Scientist: Which surface of the target does this antibody Fv cover? The target is a KaiB domain-containing protein: MDQHEPEGFEESLGNSAQDIYILRLYITGMTPNSKRAVENVKQICEQYLPGRYELEVIDIYQQPTLAQQEQIIAAPTLIKKLPGPLRRLIGDMSNTEKVLIGLDLKSK

The starting design is: VH: EVQLVQSGAEVKKPGASVKVSCKASGYTFTYYNIHWVRQAPGQGLEWIGYILPYLGSATYRRKFQGRVTMTADTSTSTVYMELSSLRSEDTAVYYCARRGPDPNNLTHFAYWGQGTLVTVSS VL: DVQVTQSPSSLSASVGDRVTITCRSSQSLLSSYGLNLLSWYLHKPGKAPQLLIYEASNRASGVPDRFSGSGSGTDFTLTISSLQPEDFATYYCQQRYPVTRTFGQGTKVEIK

Predicted starting complex, target first:
């Protein structure tokens, strides 16, 4: 962490500047609904977690073993792998406040 | 079989730009991030950043912010890294890399391109 | 950025020797998941880096069992139990915290 730029790294929603968010978004194919969910998550992360997240997008039908290992039963599903604890949020991620609460970025 | 095949060596003058390609095969291109790492002569490895090919959006190490641009072409399964305002210190072998298939893989690069030597000289 | 520092920067060894390389992090790499966000690579000139160990102690596919990793938090060790001719190379530890990946400066293992 550069000590000259605390606001660039310290702009977090209640988490420390050292927290990294590792996120996986499970989708079903290249549908308009899937693309919207990916865009929604990316937009929320850029606004609330700039420089503090890594997002991957996984198609359940093309990676069924991975989806089974992660216990994915619906799509879209957003999984927060880090920071702990593990969180799952089902839906198209269109409600920013629900996503922030579901990722432990905002108090209920 | 996962493969990452990079473009050939480049020789550039200071102040120019270079664009290195990395063509992916053996997996669904849009579902894994591609990272870039370089090694200058006599130096260790240095991470540059990554691109999310599904959206074509990238995250860069602050040191490179403003000089690096990563893009993705899903029709050819290829990512590009462009580094501008080249200096002699940018002489390095540039690698693209991808994480392994383990769903709990949070740290490692299991698949690497063969490397692209970029030489910046007057 | 979190710094990782390797020791030693170089060493000389013979085939059959036990080799130990350390990596120290300026901050704990132990995630809330209980995983250490540290990996080890082997790198030879003219070749791509090769993953040896991920998450501190897991051997990558195809890596011989003479390679092992240990440690947690800030202090990590790569051990080669019986050095082979193909093991003369430079070894790097790598962390990923927060988003930035940082490599150690490298440890060159040379034939004695």
């Amino acid at each position: 962490m550069d000590q000259h730029e605390p606001e660039g790294f310290e702009e977090s929603l209640g988490n420390s500047a050292q927290d990294i968010y590792i996120l996986r978004l499970y989708i079903t194919g290249m549908t308009p609904n899937s693309k919207r969910a990916v865009e929604n998550v990316k937009q929320i992360c850029e606004q609330y977690l700039p420089g503090r997240y890594e997002l991957e997008v996984i198609d359940i039908y093309q990676q069924p073993t991975l989806a089974q290992q992660e216990q994915i039963i619906a799509a879209p599903t957003l999984i927060k792998k880090l920071p702990g604890p593990l969180r799952r949020l089902i839906g198209d991620m269109s409600n920013t406040e629900k996503v922030l609460i579901g990722l432990d970025l905002k108090s209920k | 079989e996962v493969q990452l095949v990079q473009s050939g060596a480049e020789v550039k003058k200071p102040g120019a730009s270079v664009k290195v390609s990395c063509k992916a095969s053996g997996y669904t291109f849009t579902y894994y991030n591609i990272h870039w790492v370089r090694q200058a002569p006599g130096q260790g490895l240095e991470w540059i950043g990554y691109i999310l090919p599904y959206l074509g959006s990238a995250t860069y190490r602050r040191k490179f912010q403003g000089r690096v641009t990563m893009t993705a072409d899903t029709s050819t399964s290829t990512v590009y890294m462009e580094l501008s305002s080249l200096r002699s210190e940018d002489t390095a072998v540039y690698y693209c890399a991808r994480r392994g298939p383990d769903p709990n893989n949070l740290t490692h690069f299991a698949y690497w391109g063969q490397g692209t030597l970029v030489t910046v000289s007057s | 950025d979190v710094q990782v520092t390797q020791s030693p920067s170089s060493l000389s060894a013979s085939v059959g020797d036990r080799v130990t390389i350390t990596c120290r992090s300026s901050q704990s790499l132990l995630s809330s998941y209980g995983l250490n966000l540290l990996s080890w690579y082997l790198h030879k000139p003219g070749k791509a880096p090769q993953l040896l160990i991920y998450e501190a102690s897991n051997r990558a596919s195809g890596v011989p069992d003479r390679f092992s990793g240990s440690g947690s938090g800030t202090d990590f060790t790569l051990t080669i139990s019986s050095l082979q001719p193909e093991d003369f190379a430079t070894y790097y530890c790598q962390q990923r915290y927060p988003v930035t990946r940082t490599f150690g400066q490298g440890t060159k293992v040379e034939i004695k």

Colleague: It covers a stretch of strands, with neighbouring helices and loops, where charged side chains lie among hydrophobic patches. The structures and binding outcomes are all predictions from a modelled interface, not measurements. Numbering runs sequentially along each chain, and every round is compared with the parent, the best design so far.

Scientist: Is heavy-chain p.Leu106Ile worth synthesizing if I want tighter binding?

Colleague: Probably not; predicted binding looks unchanged. This CDR-H3 leucine rests against target Leu82. Isoleucine keeps that contact and adds target Ile22, while light-chain Ser31 loses touch with Leu82. Either hydrophobic shape seems to suit the patch, and leucine stays.

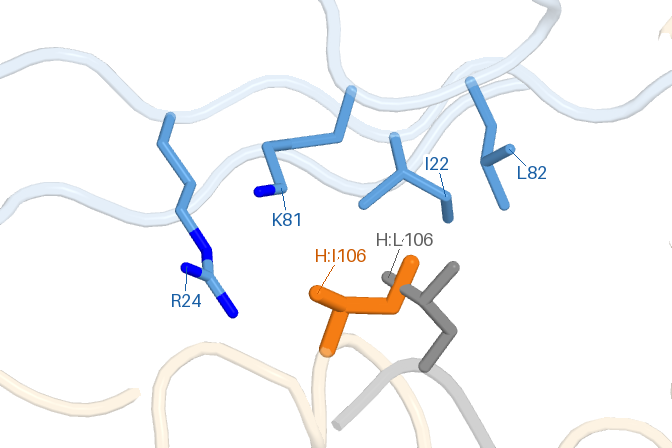
Heavy-chain p.Leu106Ile is shown near target Ile22 and Leu82, with the old side chain gray, the new one orange and target residues blue. Only one of the repeated predictions is pictured each time, with dashes for its possible hydrogen bonds; the description keeps to bonds found in a majority of the models.

Scientist: Would heavy-chain p.Asn104Gln/light-chain p.Tyr97Met bind more weakly than the parent, or more strongly?

Colleague: Probably neither; the predictions are roughly equal. In CDR-H3, glutamine gives up the hydrogen bond to target Lys81. In CDR-L3, tyrosine lies against target Gln18 and Ile20, whereas methionine only grazes Ile20. New contacts elsewhere, with target Glu39 and Asp19, may compensate. Neither replacement is kept.

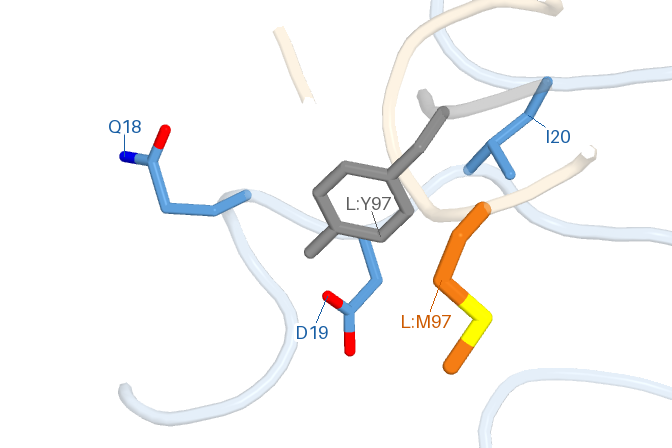
Light-chain p.Tyr97Met is shown with target Gln18, Asp19 and Ile20.

Scientist: Should I expect heavy-chain p.Tyr54Phe to boost binding?

Colleague: No, expect no change. Both CDR-H2 rings sit against target Ile27, Met30, Val38 and Val57, and phenylalanine also reaches Lys35. On this hydrophobic patch the ring apparently matters more than its hydroxyl. Tyrosine stays.

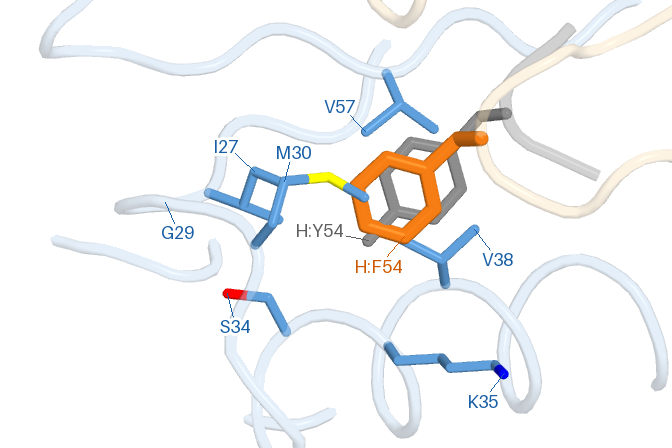
Heavy-chain p.Tyr54Phe appears among target Ile27, Met30, Lys35, Val38 and Val57.

Scientist: Does heavy-chain p.Leu52Tyr give the target a stronger partner?

Colleague: No, a far weaker one is predicted. This CDR-H2 leucine touches target Leu55 on a strand. The larger ring may not fit, but its placement is too uncertain to tell.

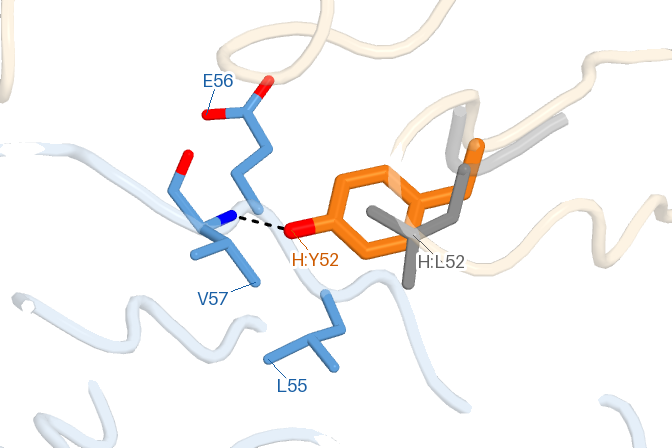
Heavy-chain p.Leu52Tyr is shown beside target Leu55, Glu56 and Val57.

Scientist: Is heavy-chain p.Asn33Ile worth making for tighter binding?

Colleague: No, it is predicted to bind far worse. This CDR-H1 asparagine hydrogen-bonds to target Glu54 and the backbone of Leu55. An isoleucine side chain can form neither bond, a plausible cause, although the variant has no reliable modelled arrangement.

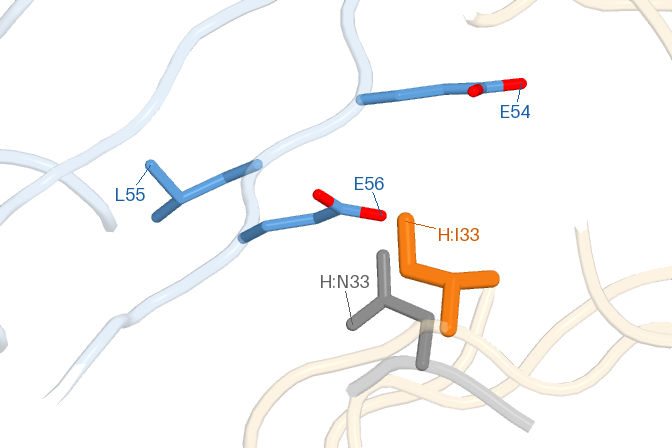
Heavy-chain p.Asn33Ile is shown with target Glu54, Leu55 and Glu56.

Scientist: Would heavy-chain p.Leu52Trp be weaker than the parent, or stronger?

Colleague: Far weaker, by the prediction. Tryptophan puts a double ring where leucine meets target Leu55. Crowding is again a reasonable guess, with no dependable structure to confirm it.

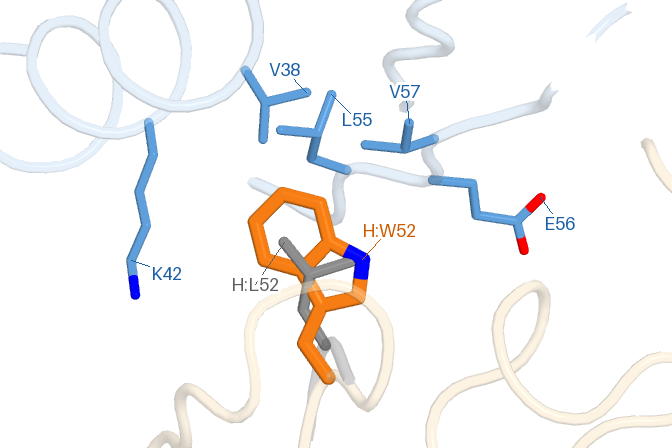
Heavy-chain p.Leu52Trp appears near target Val38, Lys42, Leu55 and Val57.

Scientist: Should I expect a boost from heavy-chain p.Arg99Tyr?

Colleague: No, expect a decline. This CDR-H3 arginine forms a salt bridge with target Glu56, despite lying near the positive Arg24. Tyrosine cannot be placed with confidence, but removing the charge probably sacrifices more attraction than it relieves repulsion. The starting design remains the parent.

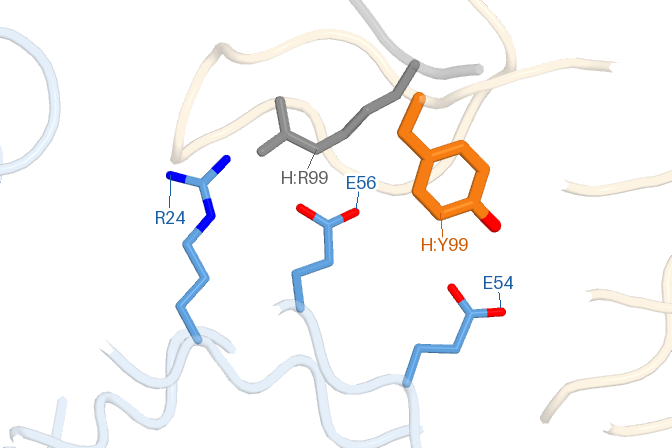
Heavy-chain p.Arg99Tyr is shown with target Arg24, Glu54 and Glu56.

Scientist: Does light-chain p.Tyr33Thr make a stronger partner?

Colleague: Yes, a stronger one is predicted, and it becomes the parent. The CDR-L1 tyrosine spans target Lys81, Leu82 and Leu86; threonine touches only Leu82. Elsewhere, hydrogen bonds appear from heavy-chain Tyr54 to the target Gly29 backbone and from light-chain Tyr97 to target Asp19. A smaller residue may let other loops settle better.

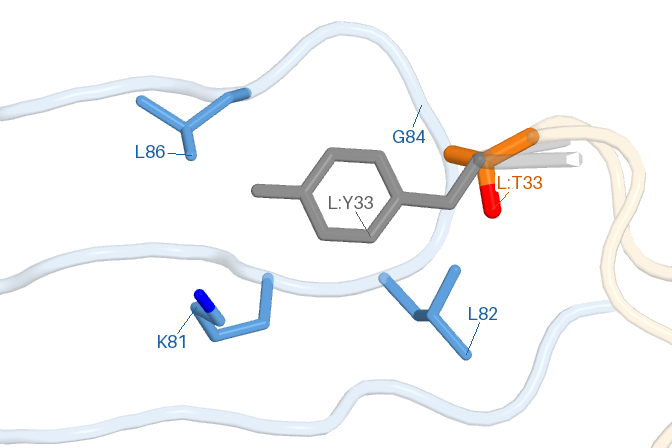
Light-chain p.Tyr33Thr appears beside target Lys81, Leu82 and Leu86.

Scientist: On this new parent, is heavy-chain p.Leu52Trp worth synthesizing?

Colleague: No, predicted binding is again far worse. Leucine now touches target Val57, and tryptophan still has no trustworthy placement. The same result on both parents suggests a local limit on size.

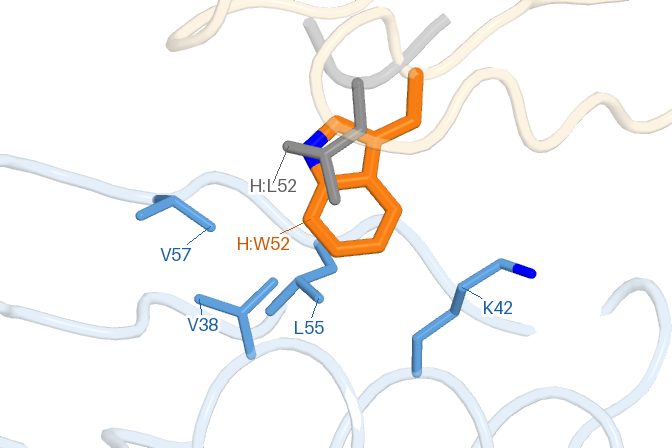
Heavy-chain p.Leu52Trp is shown with target Val38, Lys42, Leu55 and Val57.

Scientist: Would light-chain p.Pro98Thr weaken binding or strengthen it?

Colleague: Strengthen it, the prediction says, so it carries forward. The CDR-L3 proline leans on target Gln18, while threonine only brushes Ile20. Heavy-chain Pro103 gains contact with target Gln69, and light-chain Tyr97 loses target Ile20. These contacts do not readily explain the gain; releasing proline's backbone constraint might help.

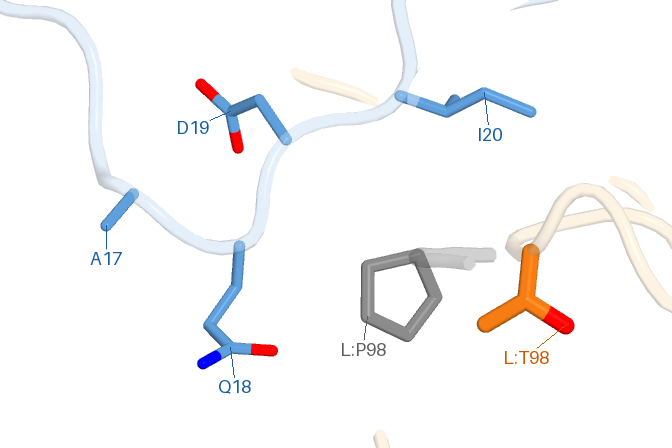
Light-chain p.Pro98Thr appears near target Gln18, Asp19 and Ile20.

Scientist: Should heavy-chain p.Tyr31Gly boost binding?

Colleague: Yes, a boost is predicted, and glycine joins the parent. The CDR-H1 tyrosine contacts target Val57, Asp59 and Gln62, hydrogen-bonding to Asp59, whereas glycine hardly meets the surface. However, heavy-chain Thr28 now reaches target Gln62 and Gln63, and heavy-chain Asn33 regains its bond to target Glu54. Removing the ring may let the loop sit more favorably.

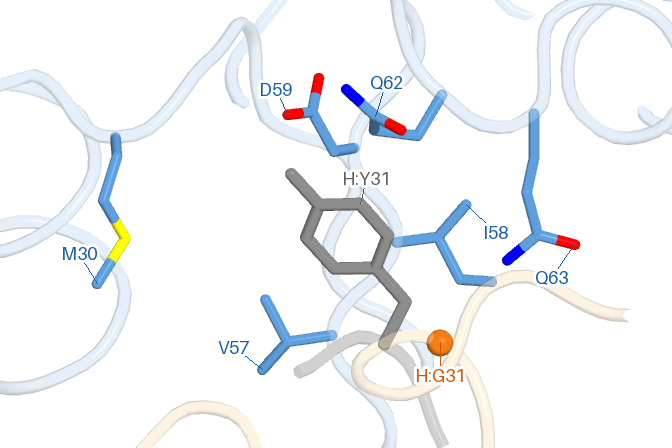
Heavy-chain p.Tyr31Gly is shown with target Val57, Ile58, Asp59, Gln62 and Gln63.

Scientist: Is heavy-chain p.Asn33Ser worth making?

Colleague: No, it is expected to bind worse. Asparagine's bonds to target Glu54 and Leu55 give way to a backbone hydrogen bond with Glu56. Heavy-chain His35 also loses its bond to target Glu54, and CDR-H2 loses some packing. Serine is polar, but probably too short to do the amide's job.

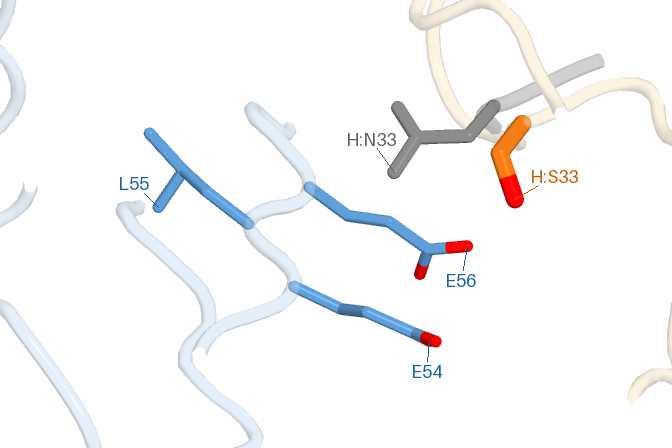
Heavy-chain p.Asn33Ser appears beside target Glu54, Leu55 and Glu56.

Scientist: Would light-chain p.Ser32Leu come out weaker or stronger?

Colleague: Weaker, as modelled. This CDR-L1 serine hydrogen-bonds to the backbone of target Gly84. Leucine touches target Asn15 instead, and light-chain Thr33 loses target Leu82. The small hydroxyl side chain seems to hold these loops together.

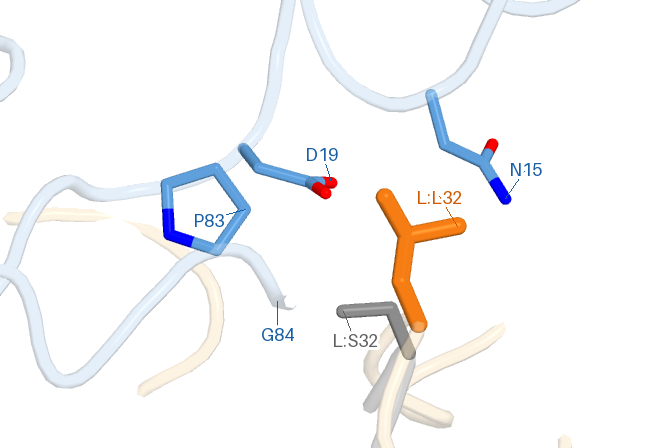
Light-chain p.Ser32Leu is shown near target Asn15, Pro83 and Gly84.

Scientist: Should I expect a boost from heavy-chain p.Gly31Pro/p.Asn104Ile?

Colleague: No, expect a large decline. Proline settles against target Ile58, but isoleucine loses the hydrogen bond to target Lys81. Heavy-chain Asn33 and His35 both let go of target Glu54, and the bond to the target Leu55 backbone disappears too. Proline may distort CDR-H1, though this round cannot separate the replacements.

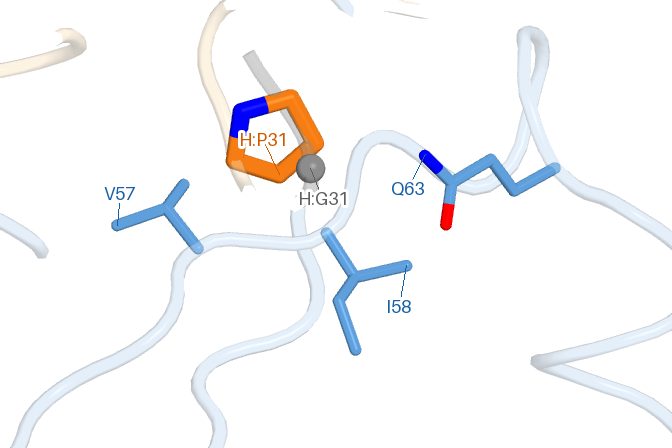
Heavy-chain p.Gly31Pro appears with target Val57, Ile58 and Gln63.

Scientist: Does heavy-chain p.Asn33Tyr give the target a stronger partner?

Colleague: No, a far weaker one is predicted. Tyrosine lies along target Glu54, Leu55 and Glu56 and still bonds to the Leu55 backbone. Yet neither it nor heavy-chain His35 bonds to target Glu54, and heavy-chain Leu52 loses its packing. The ring probably displaces its neighbours, so asparagine stays.

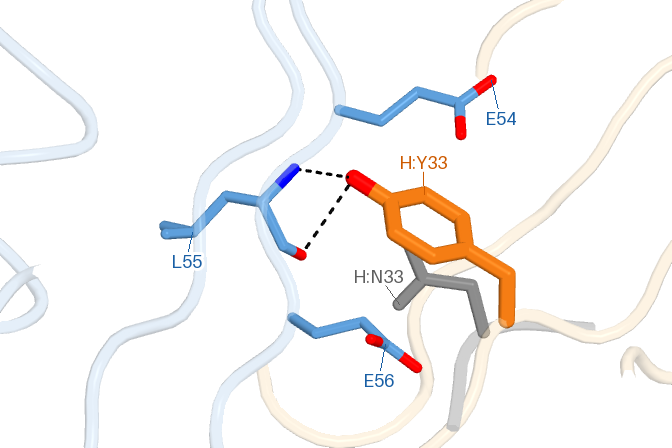
Heavy-chain p.Asn33Tyr is shown alongside target Glu54, Leu55 and Glu56.

Scientist: Is heavy-chain p.Thr28Gln/light-chain p.Thr33Asn worth synthesizing?

Colleague: Yes, likely worth it; predicted binding improves and both carry forward. In CDR-H1, the longer glutamine keeps contact with target Gln62 and Gln63, reaches Asp59 and hydrogen-bonds to Gln63. In CDR-L1, asparagine touches target Leu82 as threonine does. Heavy-chain Asn105 also gains a backbone hydrogen bond with target Arg24. Glutamine's amide seems suited to its polar surroundings, but the credit belongs to the pair.

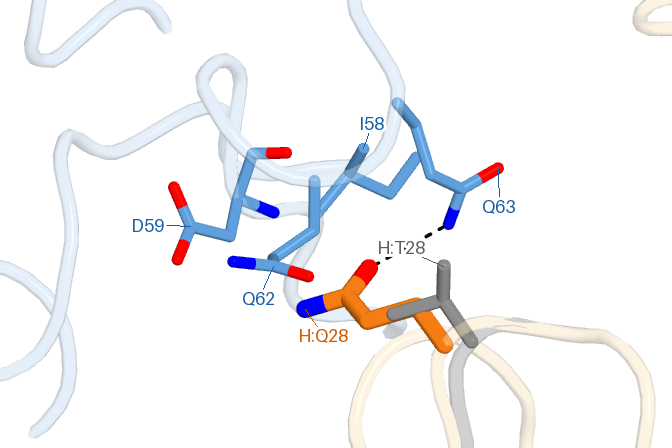
Heavy-chain p.Thr28Gln appears near target Asp59, Gln62 and Gln63.

Scientist: Would heavy-chain p.Leu52Asn bind more weakly or more strongly?

Colleague: Probably neither; it is computed as roughly equal, and leucine stays. Packing against target Leu55 becomes a hydrogen bond to its backbone, while heavy-chain Asn33 and His35 lose their bonds to target Glu54. The changes may cancel. Alongside the aromatic replacements, this suggests size matters more here than hydrophobicity.

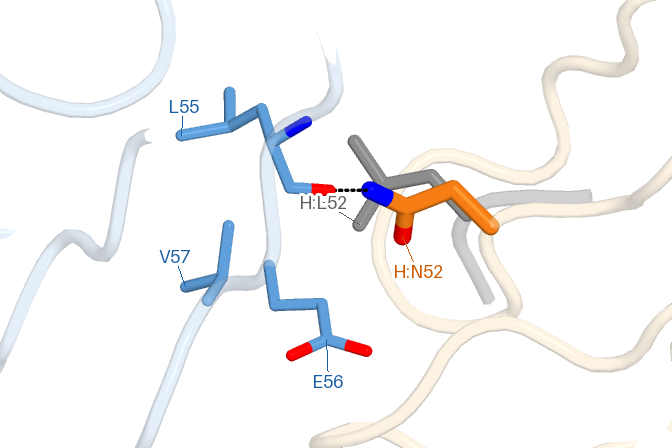
Heavy-chain p.Leu52Asn is shown with target Leu55, Glu56 and Val57.

Scientist: Which design ranks best overall?

Colleague: The one carrying heavy-chain p.Thr28Gln/p.Tyr31Gly and light-chain p.Tyr33Asn/p.Pro98Thr. It is predicted to bind far better than the start, with a confidently modelled interface: VH: EVQLVQSGAEVKKPGASVKVSCKASGYQFTGYNIHWVRQAPGQGLEWIGYILPYLGSATYRRKFQGRVTMTADTSTSTVYMELSSLRSEDTAVYYCARRGPDPNNLTHFAYWGQGTLVTVSS VL: DVQVTQSPSSLSASVGDRVTITCRSSQSLLSSNGLNLLSWYLHKPGKAPQLLIYEASNRASGVPDRFSGSGSGTDFTLTISSLQPEDFATYYCQQRYTVTRTFGQGTKVEIK

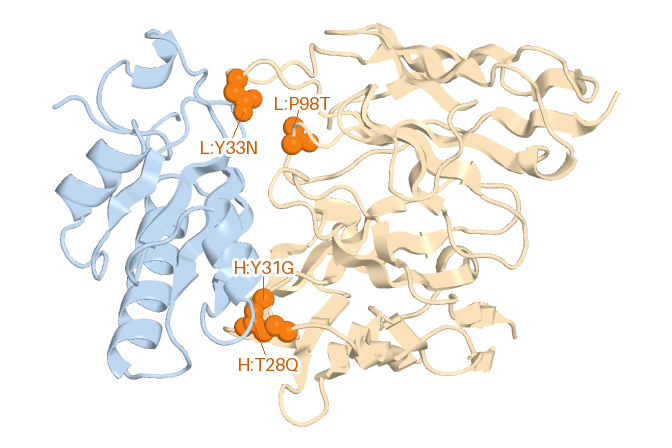
The whole final complex shows the target in pale blue and the binder in pale orange, with side chains that differ from the start as orange spheres.

Scientist: What does this target want from a binder, then?

Colleague: The predictions favor a polar network around target Glu54, with hydrogen bonds from heavy-chain Asn33 and His35 and salt bridges from light-chain Arg96 and Arg101. Nearby, target Glu56 pairs with the positive heavy-chain Arg99. The hydrophobic patches suit an aromatic ring at heavy-chain position 54 and leucine or isoleucine at 106, while light-chain Ser32 supplies a small hydrogen-bonding group for the target backbone.

They also favor glycine at heavy-chain position 31, threonine at light-chain position 98, and a modest polar residue at light-chain position 33, with asparagine there tested only together with heavy-chain Gln28. They argue against bulky rings at heavy-chain position 52, tyrosine in place of heavy-chain Arg99, leucine in place of light-chain Ser32, and every tested replacement of heavy-chain Asn33, whether smaller, larger or more hydrophobic.